The surface this binder covered on the Sphaerochaeta NlpC/P60 domain-containing protein combined a tryptophan-bearing loop, a short hydrophobic helix, and a rim of charged and polar side chains. Every structure and binding outcome here came from prediction, and none was measured.

Target sequence: MKIPALFLLIASLLFSSCYFDHRIPVSKEVREEAYEISFKYIGMPYEWGGESHYSDATGGVDCSGLVIGIYGEAVKKFSAHLPFEDTTASELAHTYTLPLEKPERGDLIFMGENGVVSHVALCHAVTDDELVFIDAYLVTGEVGIRSYSLDDPKIISFGRMLVLCEK

Starting minibinder, 89 residues: SRQAELQRGLSAEELRLLETLADIFMAYPLPEHAQDMIESMAEKFGVEEGEAEEAYYEMMDEIREAYEAGEPFDERLVEILIKYVKRLR

The two are predicted to dock like this:
């Protein structure tokens, strides 16, 4: 008895679909580690276009560069790595995070104007009235802790960092 | 910091508008975004689109020149934004 060629083709297509991206949302333990790491960045200068090579006092970061640095360090302790080397706030929001209705500590807050994501912060706390976060912000010129009211129209969405586990 | 020095003497309303203009610029930094940025500037500052359009092209020319001049671009950028907050308020 011969297996039909169509059946073999269908089975082949199903096996091809098993090549999933194994991105998983970071655990609470990783998010708490990111939170702890974030304090090391307070006072670091803002730099337009500044990226992940900011570990010395002479370098600067922009909003996404801060996130890359924090999570890049955090994931190393958990046998995981980021699915990117460099990214933007928009790419983080649309590609590299799991969307959330409400953030927890260590989750990302996406911000901007008119629904356009152009800024990202790392959540420190959610109170009854405010989101408390750390960001690298042009106007302050540095990494620092800021807050917005929960209903501030600059807040667009929330996301949980996705990572690739080593195995 | 230098940004703190640049902001001395700004009213609370001017500081709010500075954050607004900076946030608009970050959302619409490219020439292809010009119309969206002009409309947002007009809306947020309560000015006619024609006035916002004139300010937009002048501001972007100054920003481009500051970028091409090199360091300290971030401080120059904030300085330029403050100038246009005062023009439009």

At the outset, the binder's first helix lay across target W48, Y137 and V139, with binder E19 and D23 both paired with target K154. The fourth helix covered target W48 and L138, and the N-terminal loop ran past target V139 and G141.

The first candidate, E19Y, had lower predicted affinity. Tyrosine still lay against target Y137 and V139, but it could not replace glutamate's salt bridge to K154. Either the missing charge or the added bulk may have been responsible.

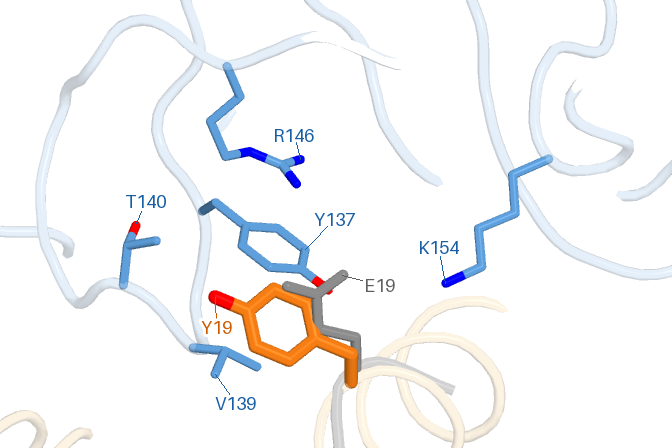
E19Y near target Y137, V139 and K154, with the old side chain gray, the new one orange and target residues blue. These views use one predicted model apiece and draw its polar contacts as dashes; only those that persist from model to model count as bonds in the text.

With E19G+L77F, predicted affinity was far lower, and the binder could not be placed reliably. Glycine removed the side chain that had met target Y137, V139 and K154, and it tends to destabilize helices. Phenylalanine may have crowded the spot where the fourth helix met target W48 and L138. Their effects could not be separated.

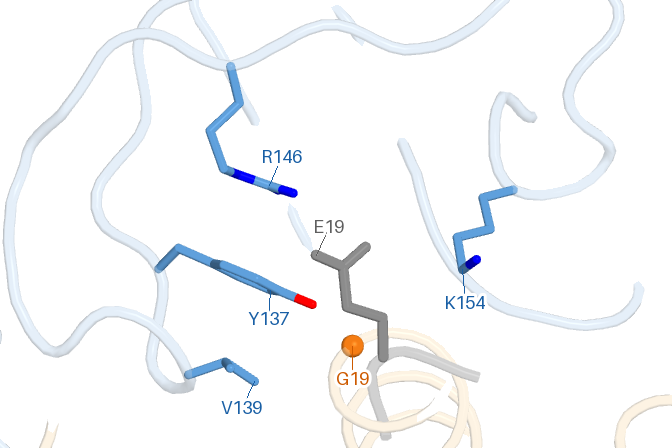
E19G beside target Y137, V139 and K154.

S1H+Q3L, in the N-terminal loop, lowered predicted affinity. Leucine touched target G141 as glutamine had, while histidine lost serine's faint contact with target T140. The salt bridge from binder E19 to target K154 also disappeared, perhaps reflecting a small shift in the pose.

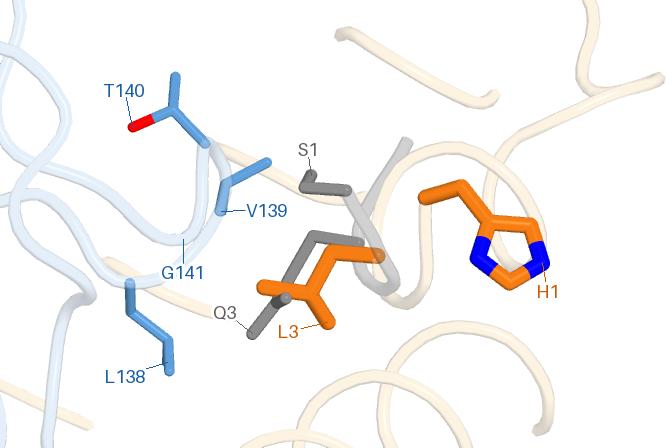
S1H+Q3L alongside target T140 and G141.

Q3T left predicted affinity about the same. The smaller polar side chain still rested on target G141 and added nothing, so the starting sequence remained the best design so far.

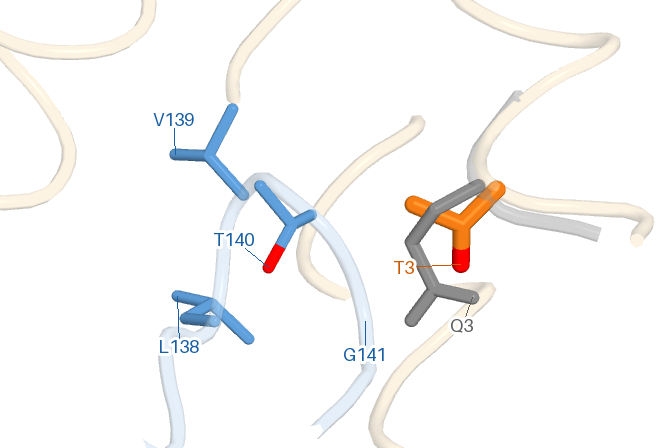
Q3T near target V139, T140 and G141.

P29Y gave higher predicted affinity and was carried forward. Proline in the first helix had made no lasting contact, whereas tyrosine lay against target W48. Covering that large indole ring with another aromatic plausibly explained the gain, though removing proline may also have helped the backbone. Binder Y28 gained contact with target E113, while binder I24 and A27 eased off target E113 and V116, respectively. Binder E19 lost its salt bridge here too, so that pair seemed dispensable in this setting.

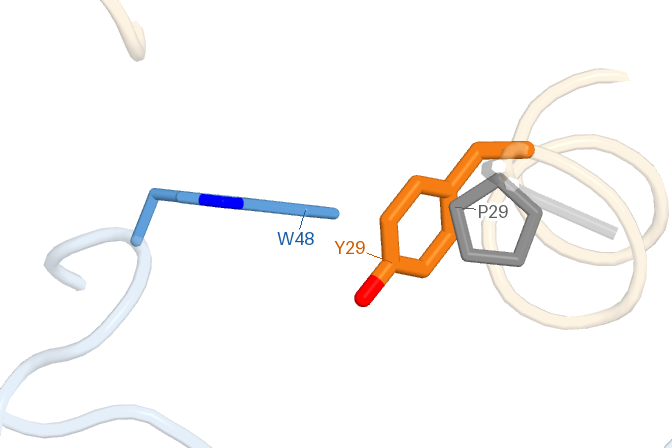
P29Y next to target W48.

Adding D74P made no real difference to predicted affinity, and it was not kept. Aspartate in the fourth helix had touched target E47 and W48 and hydrogen-bonded to the W48 backbone. Proline exchanged these for nonpolar contact with target Y46 and L138, while binder Q3 slipped off target T140 and G141. Gains and losses apparently balanced.

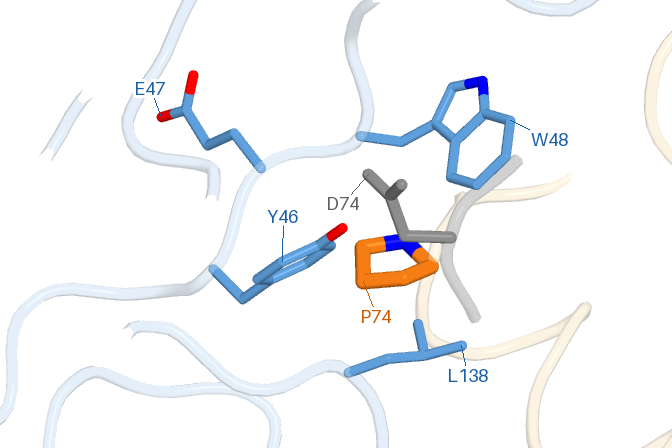
D74P among target Y46, E47, W48 and L138.

For Q3F+E5H+L15R, predicted affinity was higher, making this the best design so far. Phenylalanine kept glutamine's contacts with target T140 and G141, and its backbone now hydrogen-bonded to that of T140. Binder positions 5 and 15 had no stable target contact before or after. Binder S1 settled against target T140, and binder R2 reached target P45 and the Y46 backbone, although binder L77 lost contact with target W48. A better-seated N-terminal loop was a likely explanation, but no single change could take the credit.

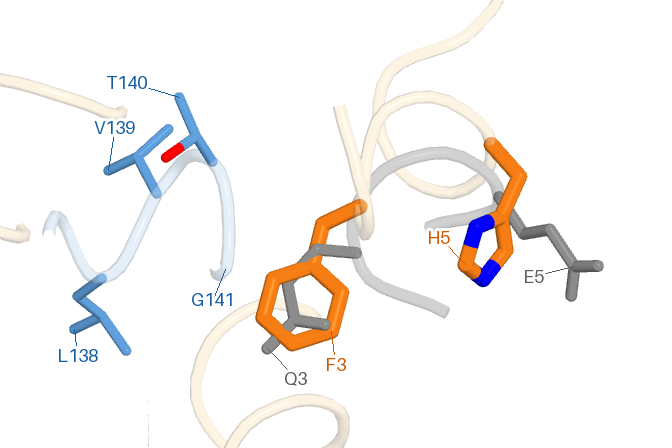
Q3F+E5H with target V139, T140 and G141.

D74P+E79R raised predicted affinity, and both changes were retained. Proline again gave up target E47 and the W48 backbone bond in favor of Y46. Position 79, also in the fourth helix, stayed without a steady partner on the target. Elsewhere, binder M26 moved from target Y137 to W48, and binder R2 lost its bond to target Y46. Since proline alone had been neutral earlier, the gain may have depended on the charge reversal or on the changes adopted in between. The contacts did not settle which.

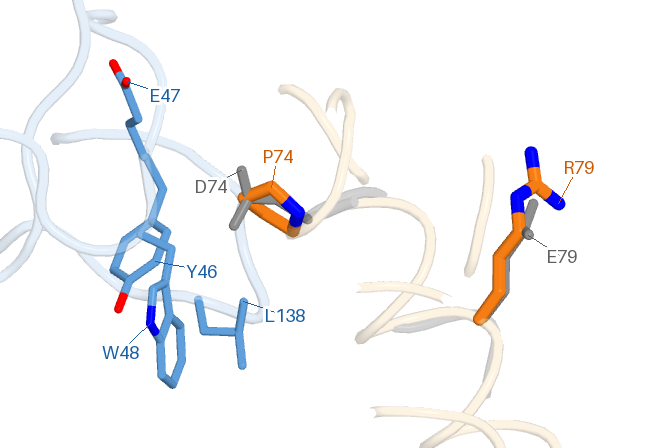
D74P+E79R with target Y46, E47 and W48.

R2E+I24H+Y67M had far lower predicted affinity. Glutamate kept the backbone bond to target T140, but lost arginine's contact with target P45 and its hydrogen bond to G141. It also placed a negative charge beside target E142. Binder H24 gained a hydrogen bond to target E113, and binder M67, in the third helix, moved onto target W48 as binder Y29 left it. Charge repulsion and the lost aromatic contact were both plausible causes.

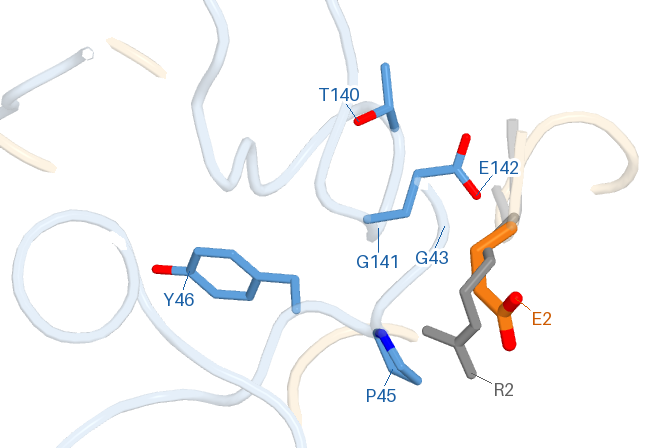
R2E near target P45, G141 and E142.

F3L+L77M came out lower in predicted affinity. Leucine preserved the loop's backbone bond to target T140 but no longer reached V139, and binder Q7 lost its hydrogen bond to that same valine's backbone. Methionine kept target L138 but not W48. Both replacements were hydrophobic, so the loss probably reflected shape and thinner coverage of the nonpolar surface.

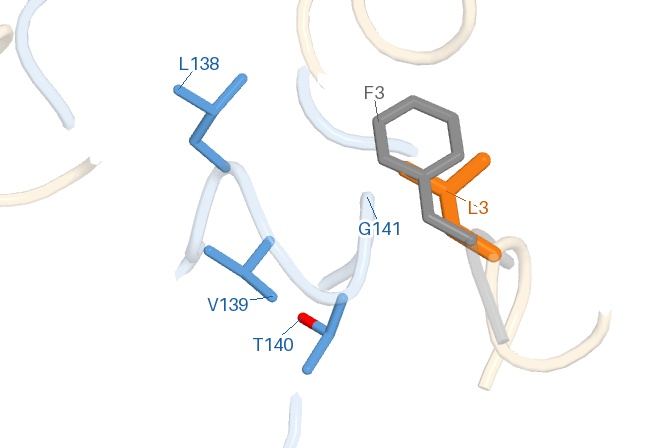
F3L beside target V139, T140 and G141.

With P74V, predicted affinity was essentially unchanged, and proline stayed. Valine touched target E47 and W48 as well as Y46. Binder R2 gained a salt bridge to target E47 and a bond to the Y46 backbone, and binder M26 reached target L138. Why these additions brought no benefit was unclear.

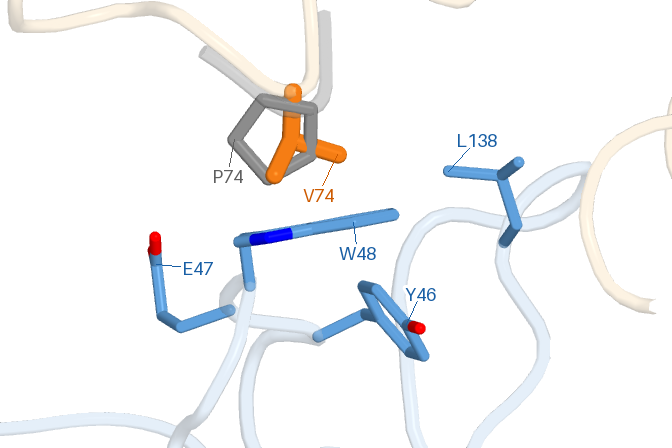
P74V among target Y46, E47 and W48.

E19W+M26T, both in the first helix, sent predicted affinity far lower. Tryptophan kept target Y137 and V139 and extended to T140 and R146. Threonine, however, met target S118 in place of W48. A short, branched, polar residue is a poor substitute for methionine against an indole. That may have driven the drop, though an aromatic at binder position 19 had also fared worse on its own.

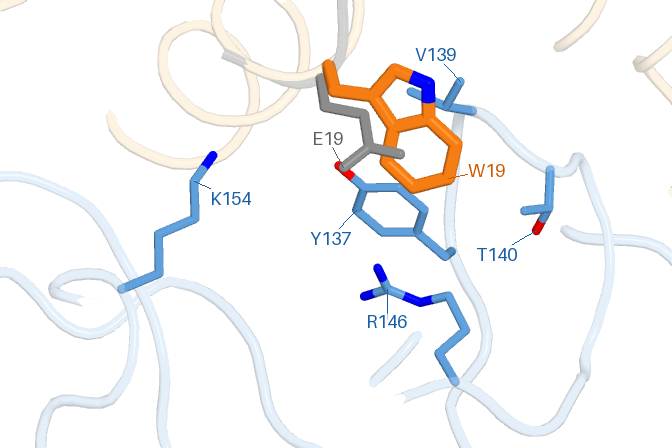
E19W near target Y137, V139, T140 and R146.

F3W held predicted affinity roughly level, so phenylalanine remained. Tryptophan covered the same target residues, V139, T140 and G141, and traded the backbone bond to T140 for a hydrogen bond to the L138 backbone. Binder R2 lost its backbone bond to target E142. Either aromatic appeared to suit this patch.

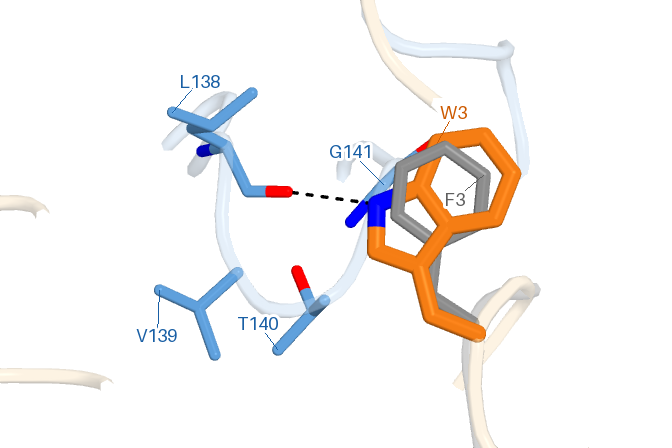
F3W alongside target L138, V139, T140 and G141.

The single change M26Y gave much lower predicted affinity. Tyrosine retained target W48, added contact with Y46 and L138, and hydrogen-bonded to Y46. Binder S40 also gained a bond to target N114, but binder D23 lost its bond to target Y137. The rigid ring may have displaced the first helix where flexible methionine had fitted. Together with the threonine candidate, this suggested a site sensitive to size and shape.

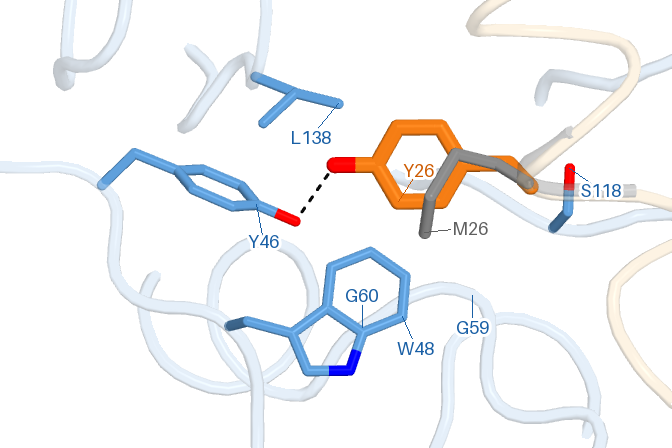
M26Y among target Y46, W48 and L138.

After I24Y+S40H+P74Q, predicted affinity was sharply lower. Tyrosine firmed up isoleucine's glancing contact with target E113, and histidine in the second helix hydrogen-bonded to target N114, which serine had only grazed. Glutamine swapped target Y46 for E47 and the W48 backbone. Meanwhile, binder M26 shifted from target W48 to Y137, and binder D23 moved from lying against target K154 to the like-charged E113. The bulkier residues may have pushed the first helix out of position.

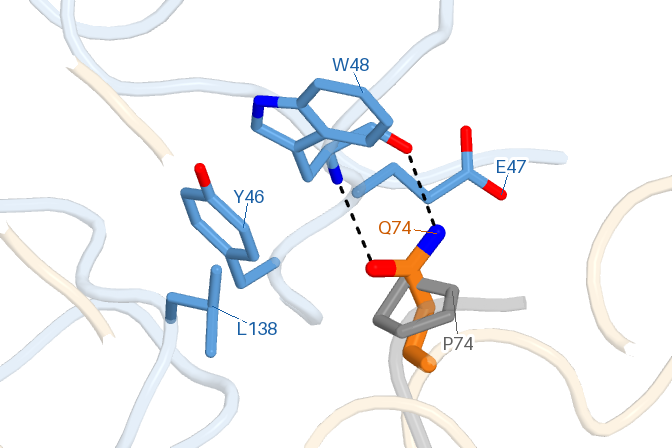
P74Q beside target Y46, E47 and W48.

L18Q+V78Q+L81A produced far lower predicted affinity, with no dependable binding arrangement. Binder L18 in the first helix had covered target V139, while V78 and, marginally, L81 in the fourth had met target L138. Polar or shortened replacements probably stripped this hydrophobic patch of its partners and may have loosened the binder's fold.

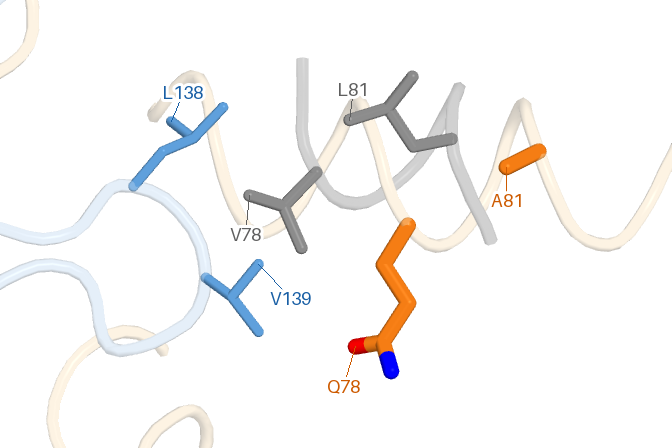
V78Q+L81A near target L138 and V139, with the variant overlaid on the earlier design's pose.

With R2L+A27L+V78W, predicted affinity was much lower and the binder's placement uncertain. Leucine could not supply arginine's side-chain bond to target G141, while the larger residues at binder positions 27 and 78 may have crowded target E113 and L138, respectively. Any of these could have contributed.

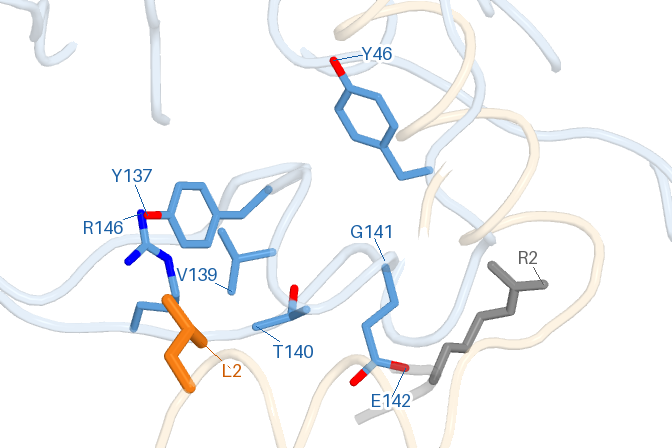
R2L near target T140, G141 and E142, with the variant overlaid on the earlier design's pose.

The best design overall carried Q3F+E5H+L15R+P29Y+D74P+E79R, with a confidently modelled interface and far higher predicted affinity than the start.

Final sequence: SRFAHLQRGLSAEERRLLETLADIFMAYYLPEHAQDMIESMAEKFGVEEGEAEEAYYEMMDEIREAYEAGEPFPERLVRILIKYVKRLR

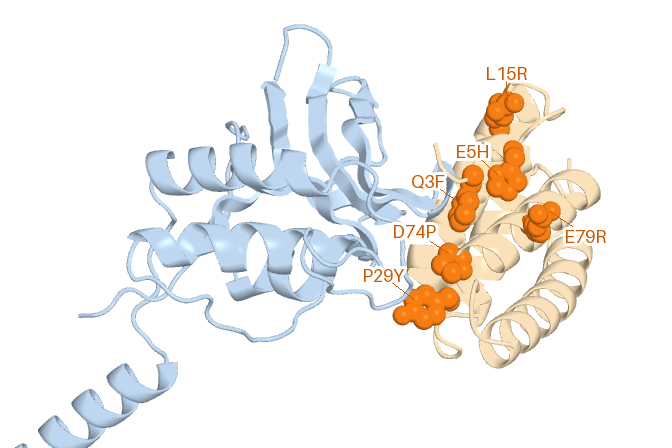
The final complex, with the target pale blue, the binder pale orange and the changed side chains as orange spheres.

The predictions favored surrounding target W48 with aromatic and nonpolar side chains: binder F25, Y29, F73, L77 and a flexible M26. Target L138 and V139 were best served by aliphatic partners at binder 18, 77 and 78. In the binder's N-terminal loop, arginine at 2 and an aromatic at 3 suited the target stretch from V139 to E142. Binder D23 and Y28 supplied polar links to target Y137, K154 and N114, and binder 74 accepted proline or valine against target Y46. The predictions disfavored tyrosine at binder 19 or 26. Less certainly, because the changes came in groups, they also argued against an acid near target E142, polar residues over L138 and V139, and extra bulk facing E113 and N114.